The target is an exonuclease domain-containing protein: MVVVDCETTGLHDGAAILEVAAVNIDTGAELHFVPFVTREQLAQAQPMAMQMNRYYERGIWQRRLSPDSTDAAYWKLANMLAGNTFGGSNPAFDSRLLAAAMPDGAPEWHHRLADLAAFTAGKLNLDPVELPGLDAVCERLGVTVSDRHSALADAHATATCFTILREIPAAAL

The starting minibinder is: SDANTYIRVIYEDKKGRMIVVFMDPDRGEAKVIVLDLDSNTASSIIIPAPASMPDEELIAKTNRAL

The two are predicted to dock like this:
Amino acid sequence: MVVVDCETTGLHDGAAILEVAAVNIDTGAELHFVPFVTREQLAQAQPMAMQMNRYYERGIWQRRLSPDSTDAAYWKLANMLAGNTFGGSNPAFDSRLLAAAMPDGAPEWHHRLADLAAFTAGKLNLDPVELPGLDAVCERLGVTVSDRHSALADAHATATCFTILREIPAAAL
Amino acid sequence: SDANTYIRVIYEDKKGRMIVVFMDPDRGEAKVIVLDLDSNTASSIIIPAPASMPDEELIAKTNRAL
């Protein structure tokens, strides 16, 4: 399983990806990069999203890759995900944006997503609509996260939560 | 501290610079971050701006101060 987290300019379908982190929880391989974004994409960013991800406060805008280096980084991500399960705290959102951002001809990840909220609900016998976010899962599992809303910190927190939950016996039927 | 500060507006000025305006409602001030995305440099200024100031007025005041 490859856990992926993105920071974005918003939650809408036209959002730009600002920061990507991926952790293979089985091998320990990691990838972290800051994609190229245009002035127009930054000018159209939602102020609340930029406040939460601290894109300007963290100075990560200075780490933006060139367009060519961004394509190379997305190829590395695609190869890391190739034939693997895409996992995350909200993988439906991140996988949709990343699928649109991938270079033409990139290999695909497995069509079924590993959703941390759903996996937590199953492991803890929660109602099917009781789907905890990353903060709530971390609180239940005693996982402390510094630098929340960075892609790297959130990817590591998510990976840690999956690893802990895997060790919990399934509820008896 | 900066606990009550928030990003109010983000825009590109007529010189192509990225402008990020943080509001401090407790001080009645705006911290204006000017980004040069080509050189990866930044500068900042502080201007008087009450939190009630409309966005269009804040942008105009910011542009005059820069």

All structures and outcomes here are computed predictions, and none has been tested by experiment.

The binder's Glu12 rests against target Arg39, close to the like charge of target Glu40, so should E12R bind worse than the starting design? Yes, it is predicted to bind worse, and the start remains the running best. The variant cannot be placed on the target with confidence. Repulsion between the new arginine and Arg39 may outweigh any relief near Glu40.

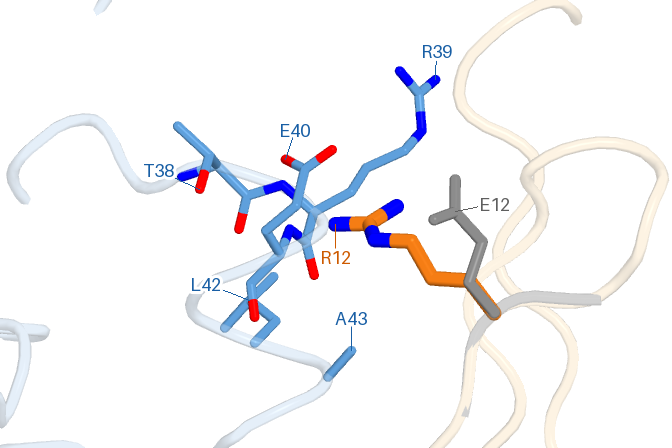
E12R is laid onto the earlier design's pose, with the old side chain gray, the new one orange, and target Thr38, Arg39, Glu40, Leu42 and Ala43 blue. Here and below, any dashes link polar atoms that lie close in one sampled model; some don't hold up in repeat predictions, and the text doesn't count them.

What happens to binding with V20S, which replaces a valine on the binder's second strand that touches target Tyr56? Predicted binding gets much weaker, and the substitution is dropped. No reliable bound arrangement emerges. Serine is small and polar, and probably cannot cover the aromatic ring as valine's methyl groups do.

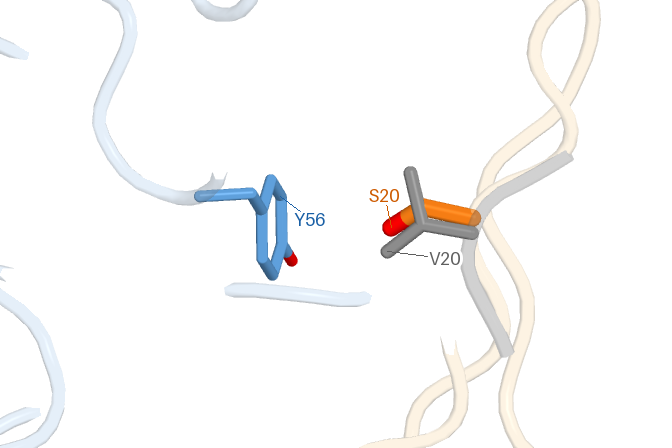
V20S is shown beside target Tyr56.

With E12R and F22V together, where the binder's Glu12 meets target Arg39 and its Phe22 meets target Glu57, is binding tightened or loosened? Greatly loosened, by the look of the prediction, so neither is kept. The binder's placement is again uncertain. The pair fares worse than E12R alone, which suggests that losing the ring at position 22 adds to the harm.

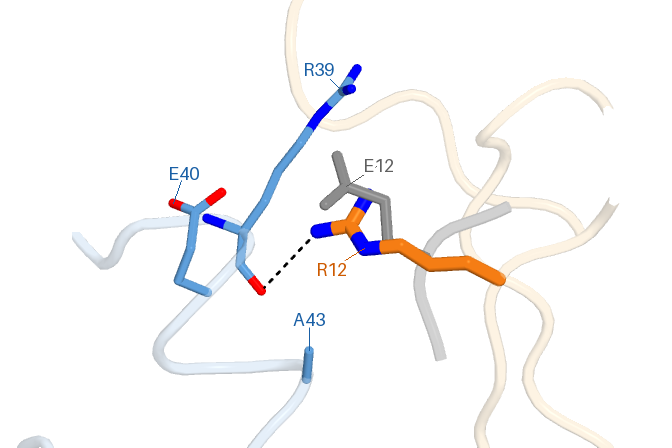
E12R is shown with target Arg39, Glu40 and Ala43.

What would you expect from F22Y, which adds a hydroxyl to the second-strand ring lying against target Glu57? It is predicted to strengthen binding, and this variant becomes the running best. The binder's Tyr22 keeps the packing and adds a hydrogen bond to Glu57. A carboxylate is a good acceptor for a tyrosine hydroxyl, so that bond is the likely source of the gain.

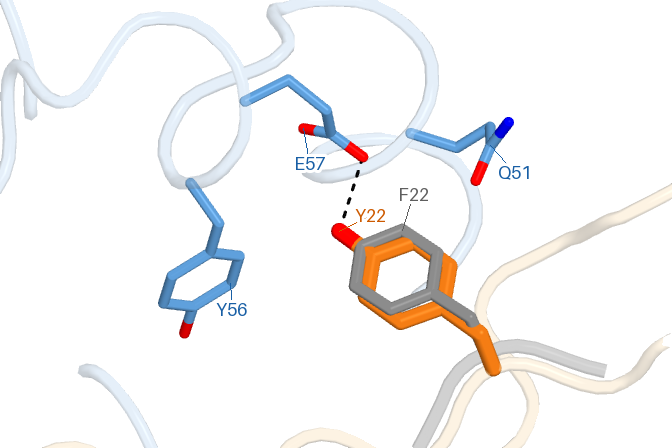
F22Y is shown with target Gln51, Tyr56 and Glu57.

Ala42, on the binder's fourth strand, touches target Trp61. Is binding preserved, improved or reduced following A42E? It is predicted to be roughly preserved, and the running best keeps its alanine. Glutamate also lies against Trp61 but finds no new partner, so its extra length and charge seem to add little.

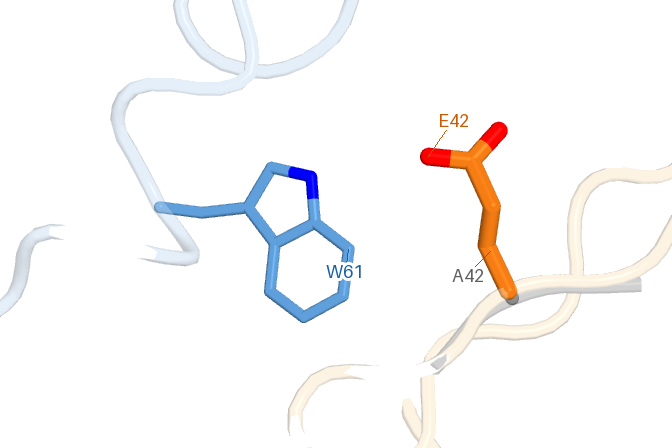
A42E is shown beside target Trp61.

The binder's Arg8 only grazes target Pro47, while its Leu35 sits against target Tyr56 and Trp61. Should R8E with L35K bind worse than the running best? Yes, far worse in the prediction, and both are set aside. There is no trustworthy model of the complex to inspect. A charged lysine could be a poor match for the two aromatic rings, but this trial cannot separate that from the charge reversal at position 8.

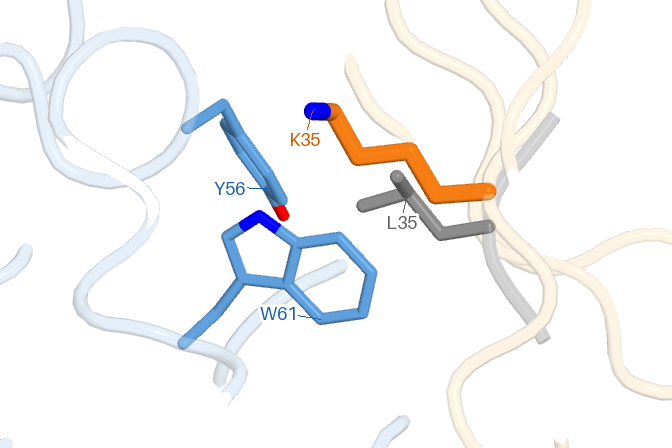
L35K is shown with target Tyr56 and Trp61.

What happens if we go with M18I, at a second-strand methionine that contacts Arg39, Leu42 and Ala43 on a target helix? Predicted binding improves, and M18I joins F22Y in the running best. Isoleucine touches the same residues, and the binder's Ile7 now also reaches target Tyr56. Being less flexible than methionine and well suited to a strand, isoleucine may present a firmer surface to the helix.

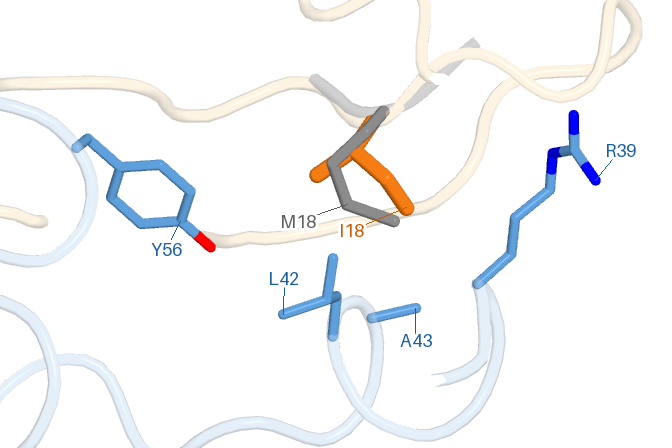
M18I is shown with target Arg39, Leu42, Ala43 and Tyr56.

Asn63, in the binder's helix, has no lasting contact with the target. With N63D, is binding tightened or loosened? Seemingly neither, as computed, so the running best stands. The aspartate makes no steady contact either. A backbone hydrogen bond appears between the binder's Thr5 and target Gln51, but brings no evident benefit.

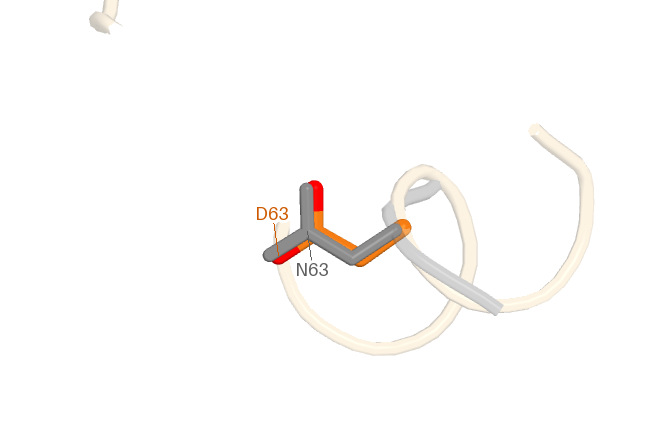
N63D is shown with no target residue near enough to draw.

The binder's Asn40, on the fourth strand, lies against target Gln62 and forms hydrogen bonds with both it and target Arg64. What would you expect N40M to do, if anything? It is expected to weaken binding, so asparagine stays. Methionine touches target Trp61 and Gln62 but makes none of those bonds. The binder's Leu37 also loses contact with target Arg39 and Leu42, and its Ile7 with target Tyr56. The asparagine's polar links may help seat the neighboring loop.

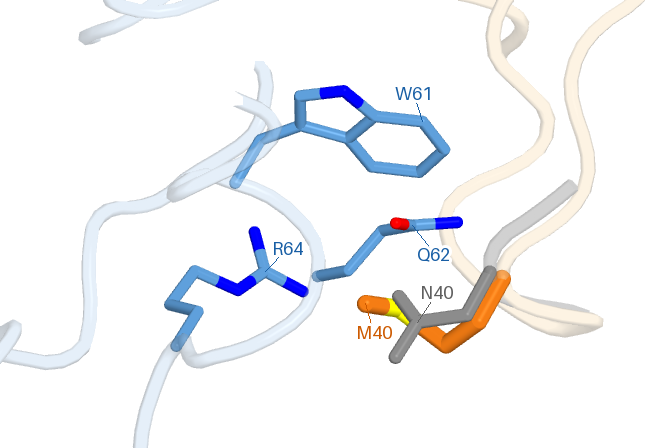
N40M is shown with target Trp61, Gln62 and Arg64.

Is binding preserved, improved or reduced following E12V, which replaces the first-strand glutamate resting on target Arg39? Reduced, according to the prediction, and the substitution is not kept. Valine still touches Arg39, but the binder's Ile18 parts from target Ala43 and its Ile7 from target Tyr56. Taken with E12R, this suggests that a negative charge near Arg39 is useful, even though Glu12 forms no modelled salt bridge.

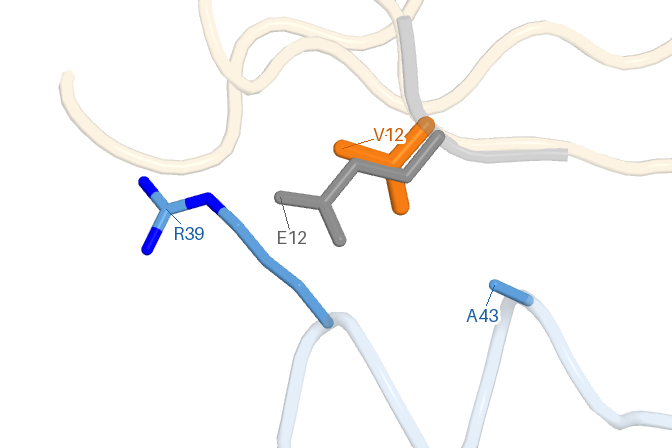
E12V is shown with target Arg39 and Ala43.

Leu37, in a binder loop, nestles among target Arg39, Leu42, Trp61 and Arg64, with a backbone hydrogen bond to the last. Should L37D bind worse than the running best? Yes, it is predicted to bind far worse, and leucine is retained. The variant finds no dependable position on the target. A short, charged aspartate probably cannot replace leucine's nonpolar packing, despite the arginines nearby.

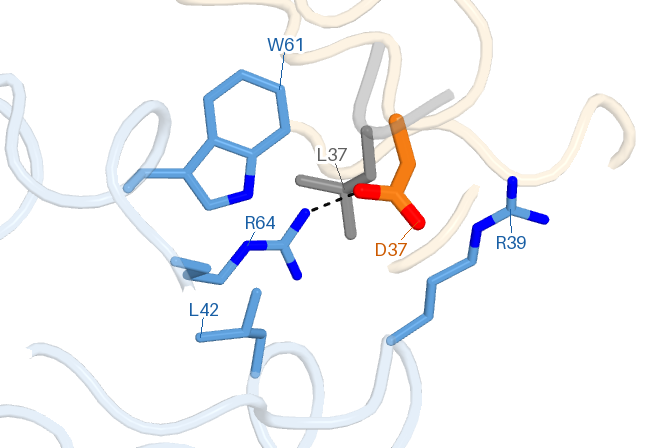
L37D is shown with target Arg39, Leu42, Trp61 and Arg64.

What happens with E12W and N40V together, replacing the glutamate against target Arg39 and the asparagine bonded to target Gln62 and Arg64? Predicted binding gets much weaker, and neither is carried forward. The tryptophan touches target Arg39 and Glu40, and the valine touches target Trp61 and Gln62. The asparagine's hydrogen bonds vanish, as do the backbone bond from binder Leu37 to Arg64 and the contact of binder Ile7 with target Tyr56. Nonpolar packing seems a poor trade for these polar residues, though each substitution's share is unknown.

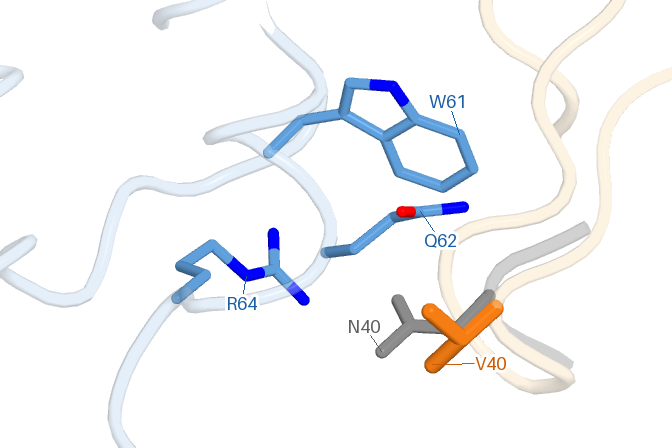
N40V is shown with target Trp61, Gln62 and Arg64.

The binder's Thr5 brushes target Gln51 from a loop, and its Leu35 meets target Tyr56 and Trp61 from the third strand. With T5A and L35V, is binding tightened or loosened? Neither, by the look of the prediction, and the running best is unchanged. Both new residues keep the old partners, although binder Ile7 loses target Tyr56 and binder Leu37 loses target Trp61. Position 35 appears to tolerate a smaller side chain that is still nonpolar.

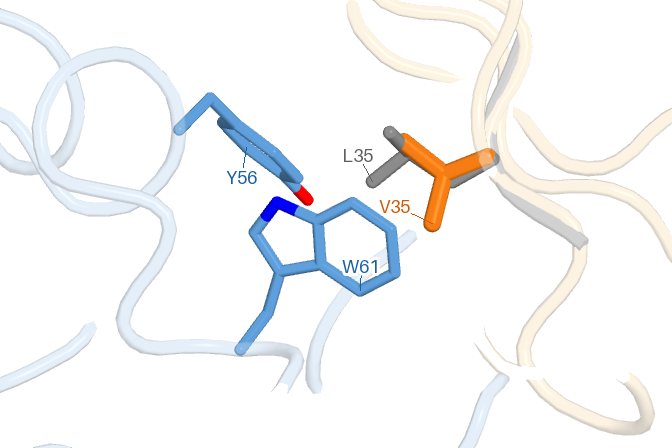
L35V is shown with target Tyr56 and Trp61.

What would you expect R8Y to do, given that this first-strand arginine hardly reaches target Pro47? It is predicted to weaken binding, so arginine stays. Tyrosine makes the same glancing contact, and the contacts do not explain the loss.

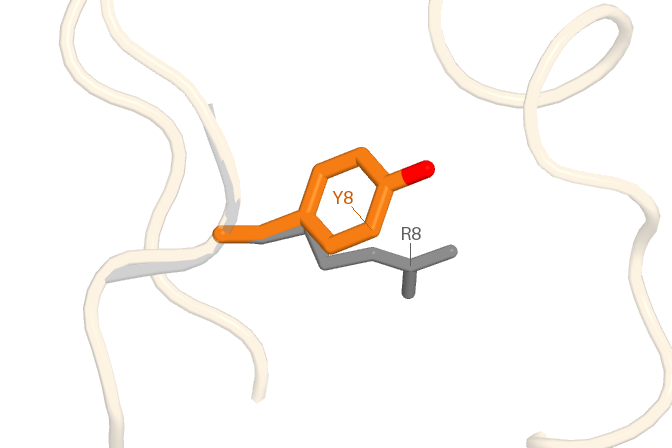
R8Y is shown with no target residue close enough to include.

Ile7, on the binder's first strand, touches target Pro47, Met50, Gln51 and Tyr56 and has a backbone hydrogen bond to Gln51. Is binding preserved, improved or reduced following I7Y? Sharply reduced in the prediction, and the substitution is dropped. Tyrosine reaches the same residues, but the hydrogen bond is gone. Its larger ring may hold the strand too far from the target helix for that bond to form.

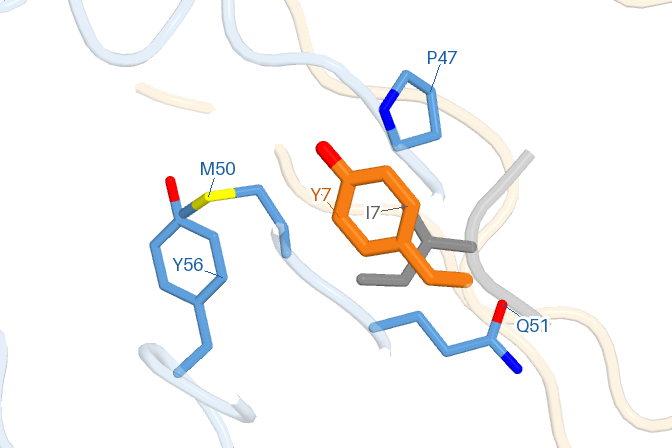
I7Y is shown with target Pro47, Met50, Gln51 and Tyr56.

On the binder's third strand, Ile33 has no steady contact with the target, while Leu35 lies against target Tyr56 and Trp61. Should I33L with L35V bind worse than the running best? No, it is predicted to bind better, and both are carried forward. Leu33 now reaches Tyr56 and Val35 keeps both aromatic partners, while the binder's Ile7 gives up its contact with Tyr56. Since L35V brings no gain alongside T5A, the new leucine contact is a plausible explanation, but I33L is never tried alone and the two may work together.

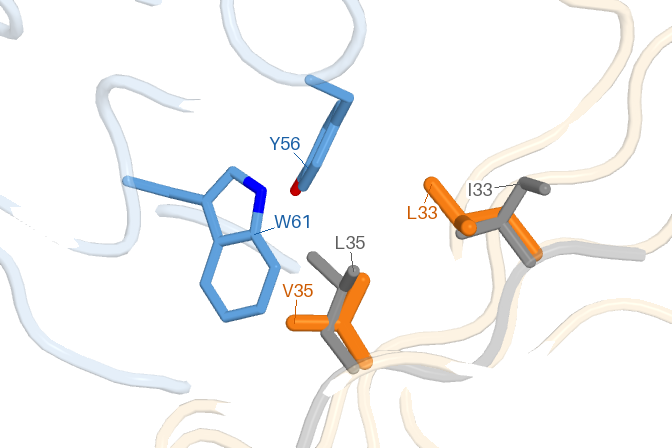
I33L and L35V are shown with target Tyr56 and Trp61.

Which design is best overall? It is the one carrying M18I, F22Y, I33L and L35V, which has a confidently modelled interface and is predicted to bind far better than the start.

Its sequence is: SDANTYIRVIYEDKKGRIIVVYMDPDRGEAKVLVVDLDSNTASSIIIPAPASMPDEELIAKTNRAL

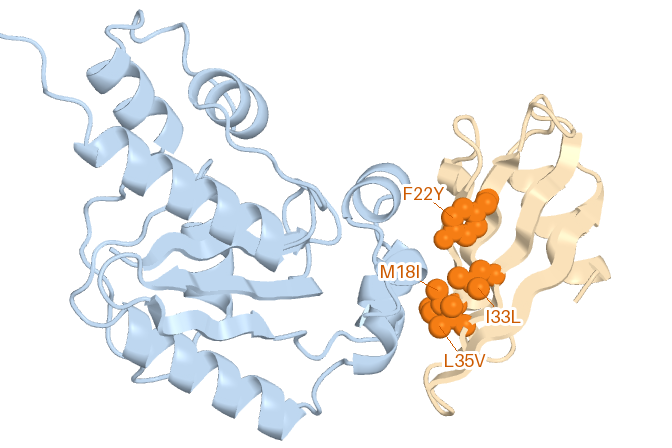
The whole final complex is shown with the target pale blue, the binder pale orange, and the side chains that differ from the start as orange spheres.

What does this target want from a binder? The predictions favor a face of aliphatic side chains laid against the target's helices. Binder Ile7 and Ile10 cover target Met50, with Ile7 also making a backbone hydrogen bond to target Gln51. Binder Val20, Leu33 and Val35 gather around target Tyr56, while binder Val35, Leu37 and Ala42 meet target Trp61. Binder Ile18 and Leu37 rest on target Arg39 and Leu42.

Around that face, the predictions favor polar residues with matching partners: a tyrosine at binder position 22 to hydrogen bond with target Glu57, and an asparagine at 40 to do so with target Gln62. Target Arg39 is met by the binder's Glu12, a salt bridge from its Asp38 and a backbone hydrogen bond from its Gly16, though the last two positions are never varied.

The predictions argue against serine at binder position 20, aspartate at 37, a bulky ring at 7, nonpolar replacements at 40, and positive or nonpolar ones at 12. They also favor keeping the binder's Arg8, for reasons the contacts leave open. Lysine at 35 and valine at 22 look risky, but each is seen only alongside another substitution.